Interviewer: The target is the RHS repeat-associated core domain-containing protein from Akkermansia, and the binder is a nanobody.

Target sequence, numbered from one along the chain: MKTSTGIWTVTYNAENRPVKFESEDGGTTVECAYDSMGRRFEKKVTVGGTTGFHARYLYRDYLQVAECDLTGETPALVCSYLWDPSEPEATRVLAMTRWEANGTQVKEHLYCMHDAMKNVTSLFGEARGRRALYEYRPYGGLVTSEGNMAQENKFRFSSEYMDDELGLIYYNYRHLNPHDGRWISRDPIMEQGGWNLFAFVKIMV

Starting nanobody, numbered the same way: QVQLQESGGGLVQPGGSLRLSCAASGSIFPVLTIGWYRQPPGKQREWVATINMLGRTNYADSVKGRFAISRDNAKNTVYLQMNDLKPEDTAVYYCNARRGYKESWGQGTQVTVSS

A model of the two together, with the target as the first chain:
């Protein structure tokens, strides 16, 4: 599998969800775990046998509301997210809250700006002005990624999670099978917790 | 517990160049995101540049096109090449290292741009 970040060997679970990505040189591994609802609740990135990123995600329905850091001895809340409640589908992330290392004190709030396609175009802090700026190709590739929060913020194109290590976008929406006009799963949660197949295919090509 | 040591600061005339170095201790250097921050006299610390574990770089608007961040994983070192220096670039420059959401700071190195 080829993406913007390289060539990956992918291992799938019995439900055809990718659980392990290994870089061509064997130097980088990305591991994903899924809950009983098919939502990705854990991601671990290892470089040269050393863990570089290890997070657990918390959801309300299909919306990621929190991220916990697992690189320490105990999980620590590091980010939480506010989503637009006025839109039941294809919603947009409104704000990101950063937490202090103790996981109990707010460090800061960052507010998201959007275009008409619900892409996150910039982040603003309460006191520090513009913290991130993003510009996109029509298919979701980044043209511009600027600011000291540009890499830490993961919700970007169409307010979906950008996986920087893999060069992939996780979509949280329901899929119809275009061939027969039916939902491809009776469990919508499994589809919303998985990869965006359209964006995944575009990145591979 | 990554330990960071900055070096390469000094006095330089406007329009001059300096290269700062940030040496990291420990085996986790390849997975670190390294940033440069600066604290001008009497002002708050401000972000300058970042390079992540994938080698992607990012810059503050005030230094874009003049500064370049790079990393050498074999030497456990990050560099900040500073060109076309201006008096407003005068500050203590700090190296910052992150793995996930844990961070460490260096002690800082003084850069002074003055005629």
């Amino acid at each position: 599998m080829k993406t913007s970040t390289g060539i990956w060997t992918v291992t799938y679970n019995a439900e055809n969800r990718p659980v392990k990505f290994e870089s061509e040189d064997g130097g980088t591994t990305v591991e994903c775990a899924y809950d009983s609802m098919g939502r990705r609740f854990e991601k671990k990135v290892t470089v040269g046998g050393t863990t570089g990123f290890h997070a657990r995600y918390l959801y309300r329905d299909y919306l990621q509301v929190a991220e916990c850091d697992l690189t320490g001895e105990t999980p620590a809340l590091v980010c939480s997210y506010l989503w637009d409640p006025s839109e039941p589908e294809a919603t947009r992330v409104l704000a990101m809250t950063r937490w202090e290392a103790n996981g109990t004190q707010v460090k800061e709030h960052l507010y998201c700006m959007h275009d008409a396609m619900k892409n996150v175009t910039s982040l603003f802090g309460e006191a520090r002005g513009r913290r991130a700026l993003y510009e996109y190709r029509p298919y979701g590739g980044l043209v511009t990624s600027e600011g000291n929060m540009a890499q830490e913020n993961k919700f970007r194109f169409s307010s979906e999670y950008m996986d920087d290590e893999l060069g992939l976008i996780y979509y949280n929406y329901r899929h119809l099978n275009p061939h027969d006009g039916r939902w491809i799963s009776r469990d919508p949660i499994m589809e919303q917790g998985g990869w965006n197949l359209f964006a995944f295919v575009k990145i591979m090509v | 517990q990554v330990q960071l040591q900055e070096s390469g600061g000094g006095l330089v005339q406007p329009g001059g160049s300096l290269r700062l170095s940030c040496a990291a201790s420990g085996s986790i250097f390849p997975v670190l995101t390294i940033g440069w921050y600066r604290q001008p006299p009497g002002k708050q610390r401000e972000w300058v540049a970042t390079i992540n574990m994938l080698g992607r770089t990012n810059y503050a608007d005030s230094v874009k096109g003049r500064f370049a961040i790079s990393r050498d994983n074999a030497k456990n070192t990050v560099y900040l090449q500073m060109n076309d220096l201006k008096p407003e670039d005068t500050a203590v420059y700090y190296c910052n290292a992150r793995r996930g959401y844990k961070e460490s700071w260096g002690q800082g190195t003084q850069v002074t741009v003055s005629s």

Nothing here comes from the lab: the structures are modelled, and each effect is called from a structure prediction model's interface score. Round one makes two changes to the starting design, L54Q in the second binding loop, CDR2, and K102Y in the third, CDR3. What happens?

Designer: The pair ranks worse, so the starting design stays the running best. Leu54 rests against the target's Glu165. Gln54 stays there and adds a hydrogen bond to that residue's backbone. Lys102 makes only slight contact with Thr71 and Gly72, while Tyr102 bonds to Asp69 and lies against it. Elsewhere, the binder's Arg56 loses its salt bridge with Asp164. That loss may matter, but two changes came together, so neither can be blamed yet.

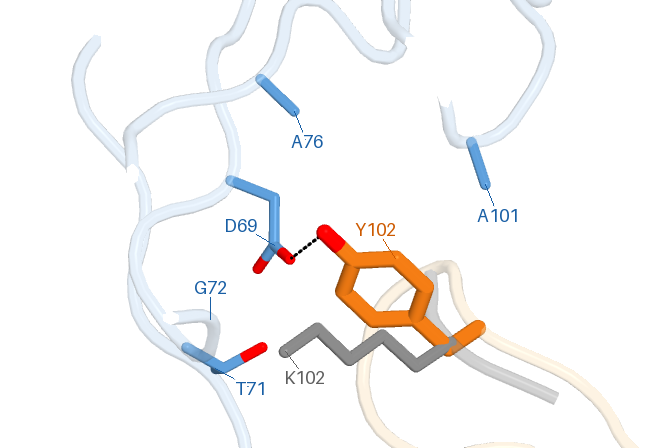
K102Y in close-up, with the old side chain gray, the new one orange, and target residues including Asp69, Thr71 and Gly72 blue. Dashes in these pictures mark polar contacts in a single prediction; the text goes by what most predictions agree on, which may be fewer bonds.

Interviewer: Round two returns to the starting design and makes one change at the same CDR3 position, K102R. One positive charge replaces another. Does it matter?

Designer: By the score, hardly at all: it comes out about even, and the starting design is kept. The contacts look richer, since Arg102 forms a salt bridge with Asp69 and hydrogen bonds to Thr71 and to the backbone of Thr74, where Lys102 had little. The charge is the same as before, which may be why so little changes. Extra polar contacts in a model don't guarantee a better rank.

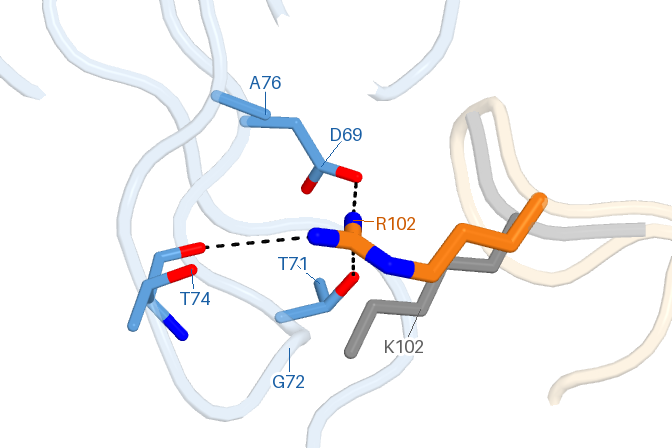
K102R in close-up, with the target's Asp69, Thr71 and Thr74 among the residues drawn.

Interviewer: Round three pairs T57Q in CDR2 with R99N in CDR3, again on the starting design. What do those residues do beforehand?

Designer: The pair is inferior by the score and is not carried forward. Thr57 only grazes the target's Gln151, and Gln57 has no steady contact at all. Arg99 holds the backbone of Thr51 through a hydrogen bond, whereas Asn99 bonds to the backbone of Gly52 instead. A new salt bridge between the binder's Glu103 and the target's Lys107 doesn't rescue the design. Asparagine is shorter than arginine and uncharged, which may cost something here, though the pairing leaves that open.

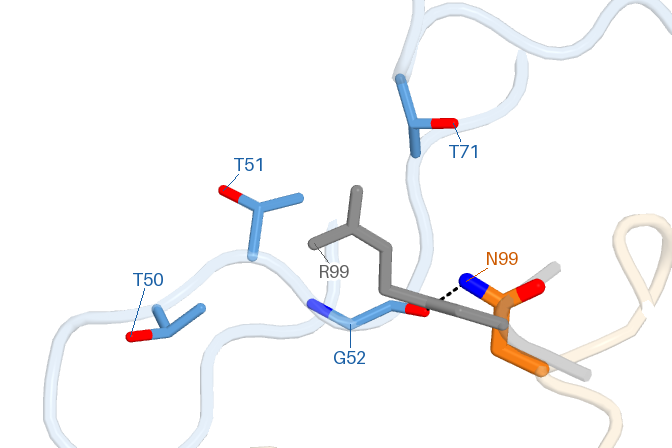
R99N in close-up, beside the target's Thr50, Thr51, Gly52 and Thr71.

Interviewer: Round four puts two positive charges into CDR2 of the starting design, L54R and N58K. Where do they go?

Designer: Predicted affinity is lower, and the starting design remains the running best. The whole pose shifts. Arg54 leaves Glu165, bonds to the backbone of Thr5 and lies against Trp8 and Thr28. Asn58 had touched Glu146 and bonded to the backbone of Gly147; Lys58 instead pairs with Asp164 but sits near Arg156, a like charge. Arg56 loses its own salt bridge with Asp164. One possible reading is that the added positive charge disturbs the original arrangement, but the two changes can't be separated.

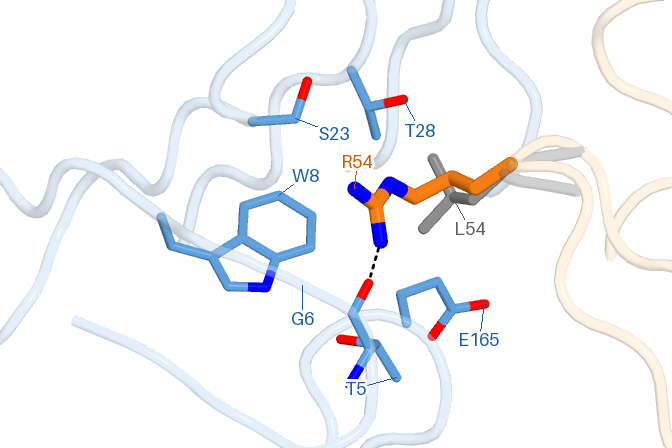
L54R in close-up, with the old binder laid onto the new pose and the target's Thr5, Trp8, Thr28 and Glu165 among the residues drawn.

Interviewer: For round five, the starting design takes T57A and N58Y, neighbours in CDR2. One side chain shrinks and the other grows. How does that rank?

Designer: About level with the running best, so nothing is carried forward. Ala57 gives up a contact that was already faint. Tyr58 trades the hydrogen bond to Gly147's backbone for packing against Gln151, and the salt bridge between Arg56 and Asp164 disappears again. The aromatic contact may offset what is lost, but the contacts can't prove that balance.

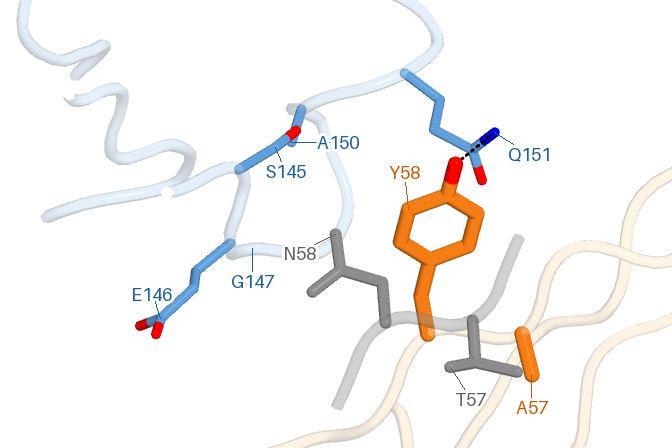
N58Y and T57A in close-up, near the target's Glu146, Gly147 and Gln151.

Interviewer: Round six makes K102Y alone on the starting design. We saw it in round one beside L54Q. What does it do without that partner?

Designer: It ranks better and becomes the new running best, so K102Y is carried forward. Oddly, Tyr102 itself has no steady target contact here. The gains are in its neighbours: Arg99 now also lies against Thr71, and Tyr101 against Ala76 and Ala101, though Tyr101 gives up its hydrogen bond to Glu67. The contacts don't fully explain the improvement. They do clarify round one: adding L54Q to this same change turns a better design into a worse one, so L54Q looks like the costly half.

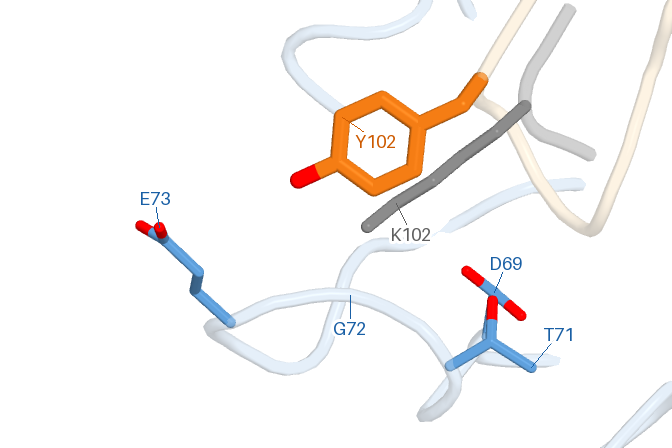
K102Y in close-up as a single change, near the target's Asp69, Thr71, Gly72 and Glu73.

Interviewer: Starting from that K102Y design, round seven brings in two more tyrosines, L54Y in CDR2 and R99Y in CDR3. How do they fare?

Designer: Far worse, and both are dropped. The model can't place this complex with confidence, so the new contacts can't be read. What is known is what the old residues did: Leu54 rested on Glu165, while Arg99 bonded to the backbone of Thr51 and lay against Gly52 and Thr71. Losing arginine's charge and hydrogen bond may hurt, but the pair doesn't isolate it.

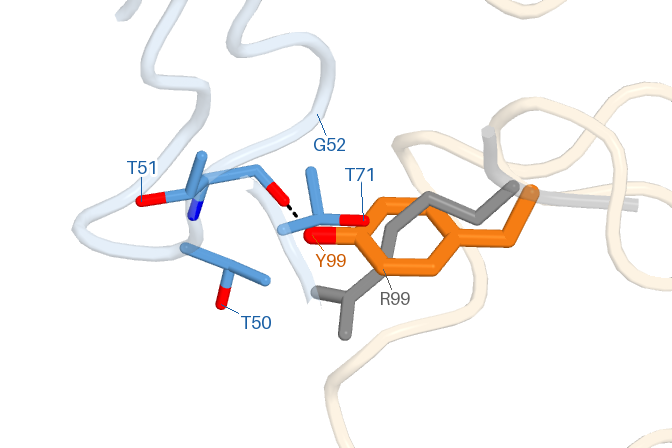
R99Y in close-up, with the target's Thr50, Thr51, Gly52 and Thr71.

Interviewer: Round eight changes two CDR3 residues of the running best, R98G and Y102H. The first removes a side chain entirely. What follows?

Designer: The modelled interface deteriorates sharply, and the running best stands. Arg98 had sat near two like charges on the target, its Arg98 and Lys107, yet replacing it with glycine brings no benefit. His102 gains hydrogen bonds to Asp69 and Thr71, but the pose shifts, and the binder's Val31 loses Thr50 and Thr51 while Met53 moves from Val45 to Glu165. New polar contacts at position 102 don't make up for that, and the blame can't be divided between the two changes.

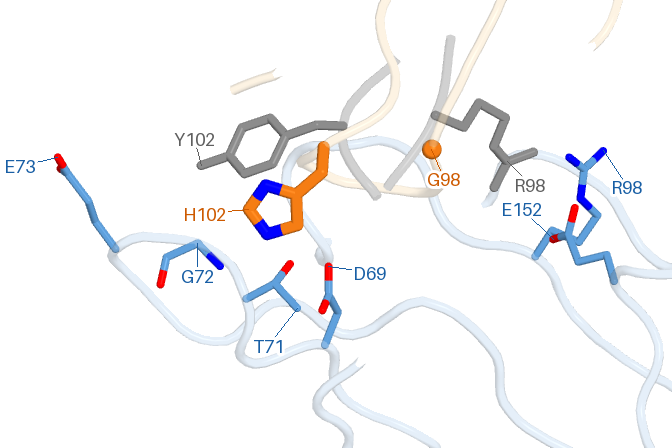
Y102H and R98G in close-up, with the target's Asp69, Thr71, Arg98 and Glu152 among the residues drawn.

Interviewer: Round nine is a single change in the first binding loop, CDR1, of the running best: I28N. What is Ile28 touching?

Designer: It rests on the target's Thr50, and so does Asn28, yet the variant ranks worse and is left behind. The contact partner is unchanged, so the likeliest difference is polarity: asparagine is probably a poorer fit than a greasy isoleucine in this spot.

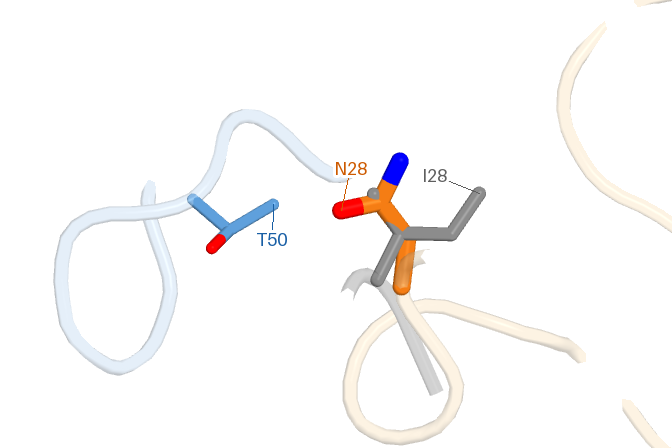
I28N in close-up against the target's Thr50.

Interviewer: Position 54 comes back in round ten, with L54F alone on the running best. Does a larger hydrophobic side chain help?

Designer: No real difference appears in the score, so Leu54 stays. Phe54 reaches more of the target, touching Thr28 and Val47 as well as Glu165. Both side chains are hydrophobic, which may be why the swap is tolerated. It also makes L54Y a less obvious culprit in round seven, although phenylalanine and tyrosine aren't identical.

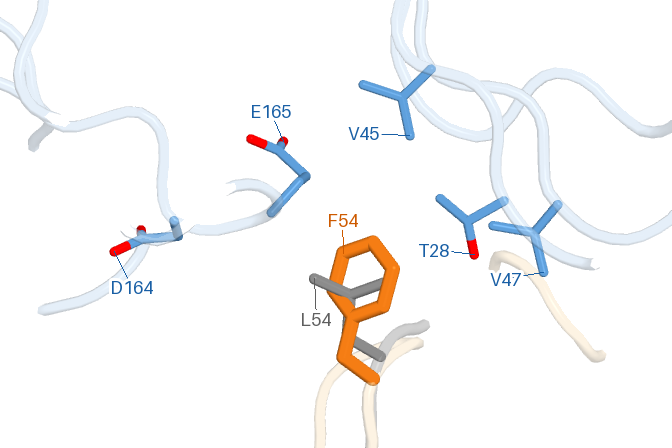
L54F in close-up, near the target's Thr28, Val47 and Glu165.

Interviewer: In round eleven, the running best takes G100D in CDR3. Glycine has no side chain, so what does aspartate meet?

Designer: It meets two acids, Glu67 and Asp69, and is expected to be a much weaker binder. The change is rejected. Gly100 had only brushed Asp69 and Thr71. With Asp100 in place, the neighbouring Tyr101 loses its packing on Ala76 and Ala101. Repulsion between like charges could contribute, but so could the simple addition of bulk, and this variant doesn't tell them apart.

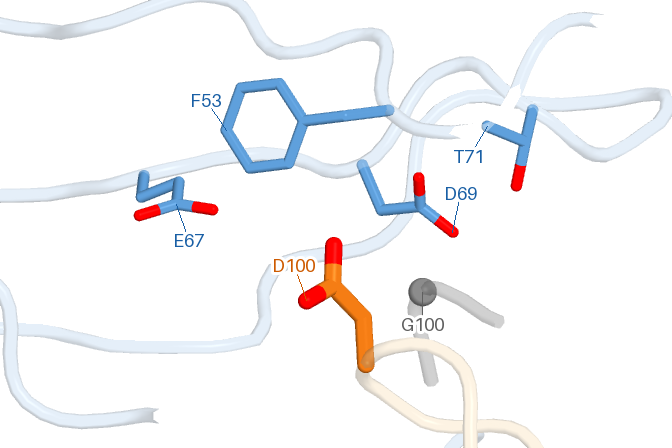
G100D in close-up, with the target's Phe53, Glu67, Asp69 and Thr71.

Interviewer: Round twelve goes back to CDR1 of the running best for V31N, a change of polarity with little change in size. What is at stake there?

Designer: A good deal, it seems: the variant ranks far worse, and Val31 is kept. Val31 packs against four target residues in a row of contacts, Val47, Thr50, Thr51 and Gly52. With Asn31 the model gives no pose reliable enough to interpret. A polar side chain is probably a poor replacement for valine here.

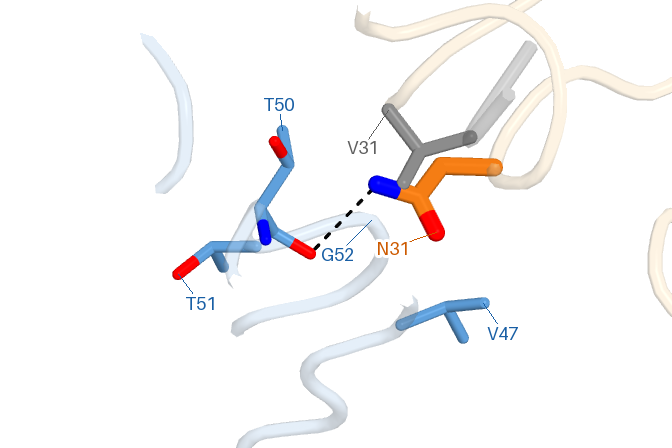
V31N in close-up, with the target's Val47, Thr50, Thr51 and Gly52.

Interviewer: Round thirteen tries T57L on the running best. Thr57 has had little to do so far. Does a greasier residue find work?

Designer: Not much. The score is about the same, and the running best is unchanged. Leu57 still only skims Gln151. Tyr101, over in CDR3, picks up a backbone hydrogen bond to Asp69 and packs against Trp99, but the rank doesn't follow. A position with so little contact may simply have little influence.

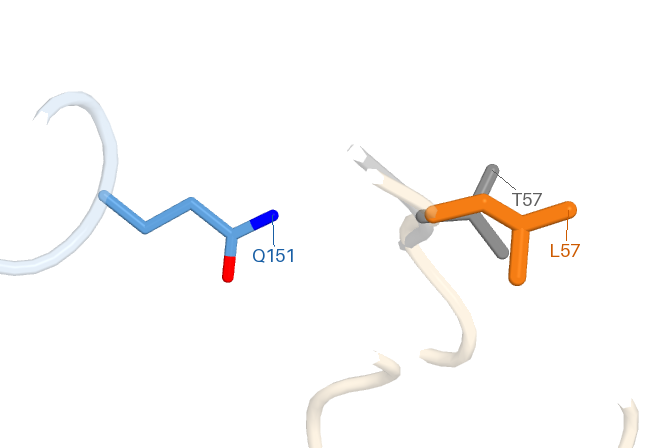
T57L in close-up beside the target's Gln151.

Interviewer: Two changes arrive together in round fourteen, V31A in CDR1 and N58D in CDR2, both on the running best. One trims a side chain and the other adds a negative charge. The result?

Designer: Predicted affinity drops, and neither change is kept. Ala31 holds on to Thr50 but loses Val47, Thr51 and Gly52. Asp58 gives up the hydrogen bond to Gly147's backbone and is left with faint contacts, one of them to the acidic Glu146. Met53 and Tyr101 gain some contacts elsewhere. Alanine's smaller size may explain part of the loss, but N58D could share the cost.

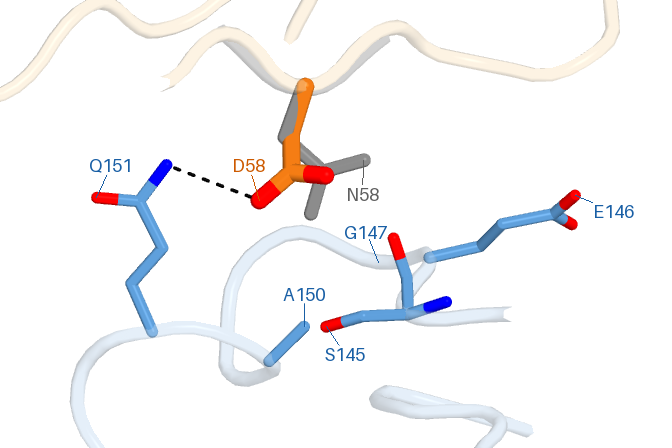
N58D in close-up, with the target's Ser145, Glu146, Gly147, Ala150 and Gln151.

Interviewer: Round fifteen revisits position 100 of the running best with the opposite charge, G100R. Does that suit the acids nearby?

Designer: It finds them, and still the variant is far inferior by the score, so Gly100 remains. Arg100 forms a salt bridge with Glu67 and packs against Phe53 and Asp69. Meanwhile Arg99 loses Thr71 and Tyr101 loses Val78. Since both an acid and a base fail badly here, charge alone can't be the explanation. Side-chain bulk is the feature they share, and it is the likelier problem.

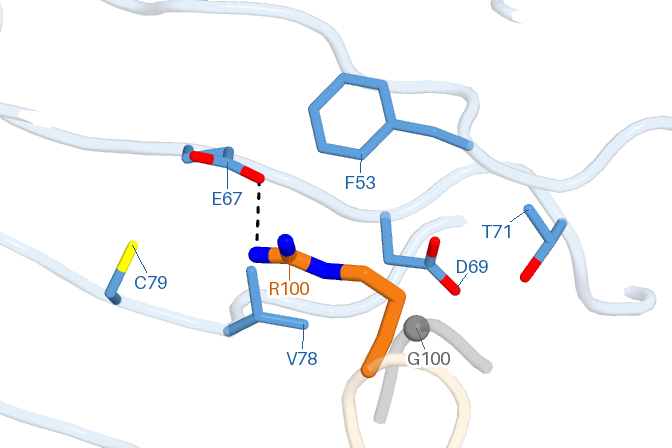
G100R in close-up, with the target's Phe53, Glu67, Asp69 and Val78 among the residues drawn.

Interviewer: In round sixteen the running best takes N52Y in CDR2 and Y101L in CDR3. An aromatic ring appears in one loop and disappears from the other. How does that come out?

Designer: The pair is superior by the score, and both changes join K102Y in the new running best. Asn52 had only slight contact with Gln151, while Tyr52 packs firmly against it. Leu101 keeps the partners Tyr101 had, Ala76, Val78 and Ala101. Leu54 also picks up Thr28. The larger surface of Tyr52 may help, and leucine suits a mostly hydrophobic patch, but no variant shows how much each contributes.

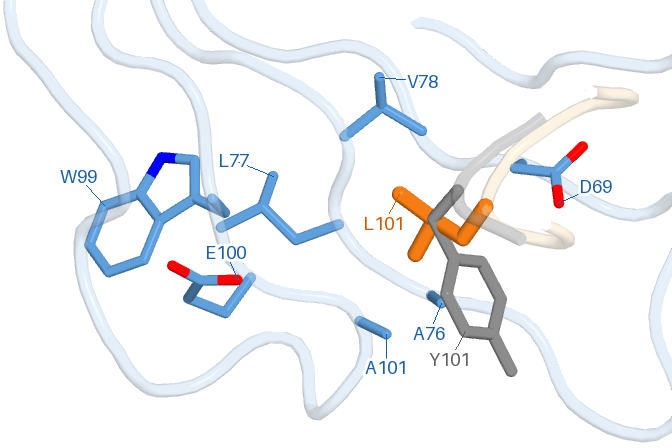
Y101L in close-up, with the target's Ala76, Val78, Trp99 and Ala101 among the residues drawn.

Interviewer: Round seventeen builds on that design with V31Q in CDR1 and N58Y in CDR2. Both positions have been tested before. What now?

Designer: This one ranks far worse, and the running best holds. No trustworthy pose emerges, so the new contacts can't be described. Val31 again gives up its place against Val47, Thr50, Thr51 and Gly52, and Asn58 its bond to Gly147's backbone. N58Y was tolerated alongside T57A in the starting design, so the polar Gln31 is the stronger suspect, though the background differs.

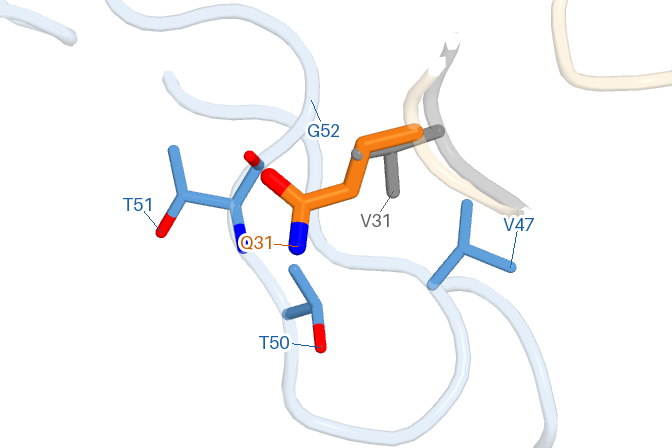
V31Q in close-up, with the variant laid onto the earlier design's pose beside the target's Val47, Thr50, Thr51 and Gly52.

Interviewer: Which design stands at the end, and how does it compare with the start?

Designer: The one from round sixteen, carrying N52Y, Y101L and K102Y. It ranks far better than the starting design, and its modelled interface is confident, though whether it binds in reality is unknown.

Final design: QVQLQESGGGLVQPGGSLRLSCAASGSIFPVLTIGWYRQPPGKQREWVATIYMLGRTNYADSVKGRFAISRDNAKNTVYLQMNDLKPEDTAVYYCNARRGLYESWGQGTQVTVSS

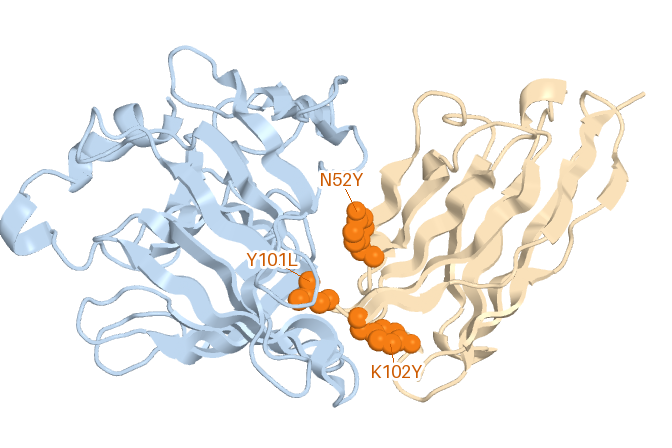
The whole final complex, with the target pale blue, the binder pale orange, and the side chains that differ from the start shown as orange spheres.

Interviewer: So what does this target want from a binder?

Designer: The predictions favor a hydrophobic CDR1 against the strand residues around Thr50. Position 28 prefers isoleucine to asparagine, and position 31 prefers valine: asparagine alone is very costly, while alanine and glutamine appear only in losing pairs.

In CDR2, position 54 wants a hydrophobic side chain. Leucine and phenylalanine rank alike, glutamine looks costly, and arginine and tyrosine fail only in company. Tyrosine at 52 is favored for its packing on Gln151, although it arrived together with Y101L. Asn58 bonds to Gly147's backbone and is a sensible residue to keep; lysine and aspartate there sit in losing pairs, while tyrosine has one even result and one poor one. Position 57 is forgiving, at least toward alanine and leucine.

In CDR3, glycine at 100 should be left alone, since side chains of either charge are predicted to do serious harm. Arg99, which reaches Thr51's backbone, and Arg98, which pairs with Glu152 in the final model, both look worth keeping, though each was replaced only within a pair. Leucine at 101 suits the patch formed by Ala76, Val78 and Ala101. Tyrosine at 102 is favored over lysine for reasons the contacts don't fully show.

The broader caution is about polar contacts. Several variants gain hydrogen bonds or salt bridges and still rank no better, or much worse. Here the predictions reward keeping the hydrophobic contacts and the overall pose intact more than collecting new polar ones.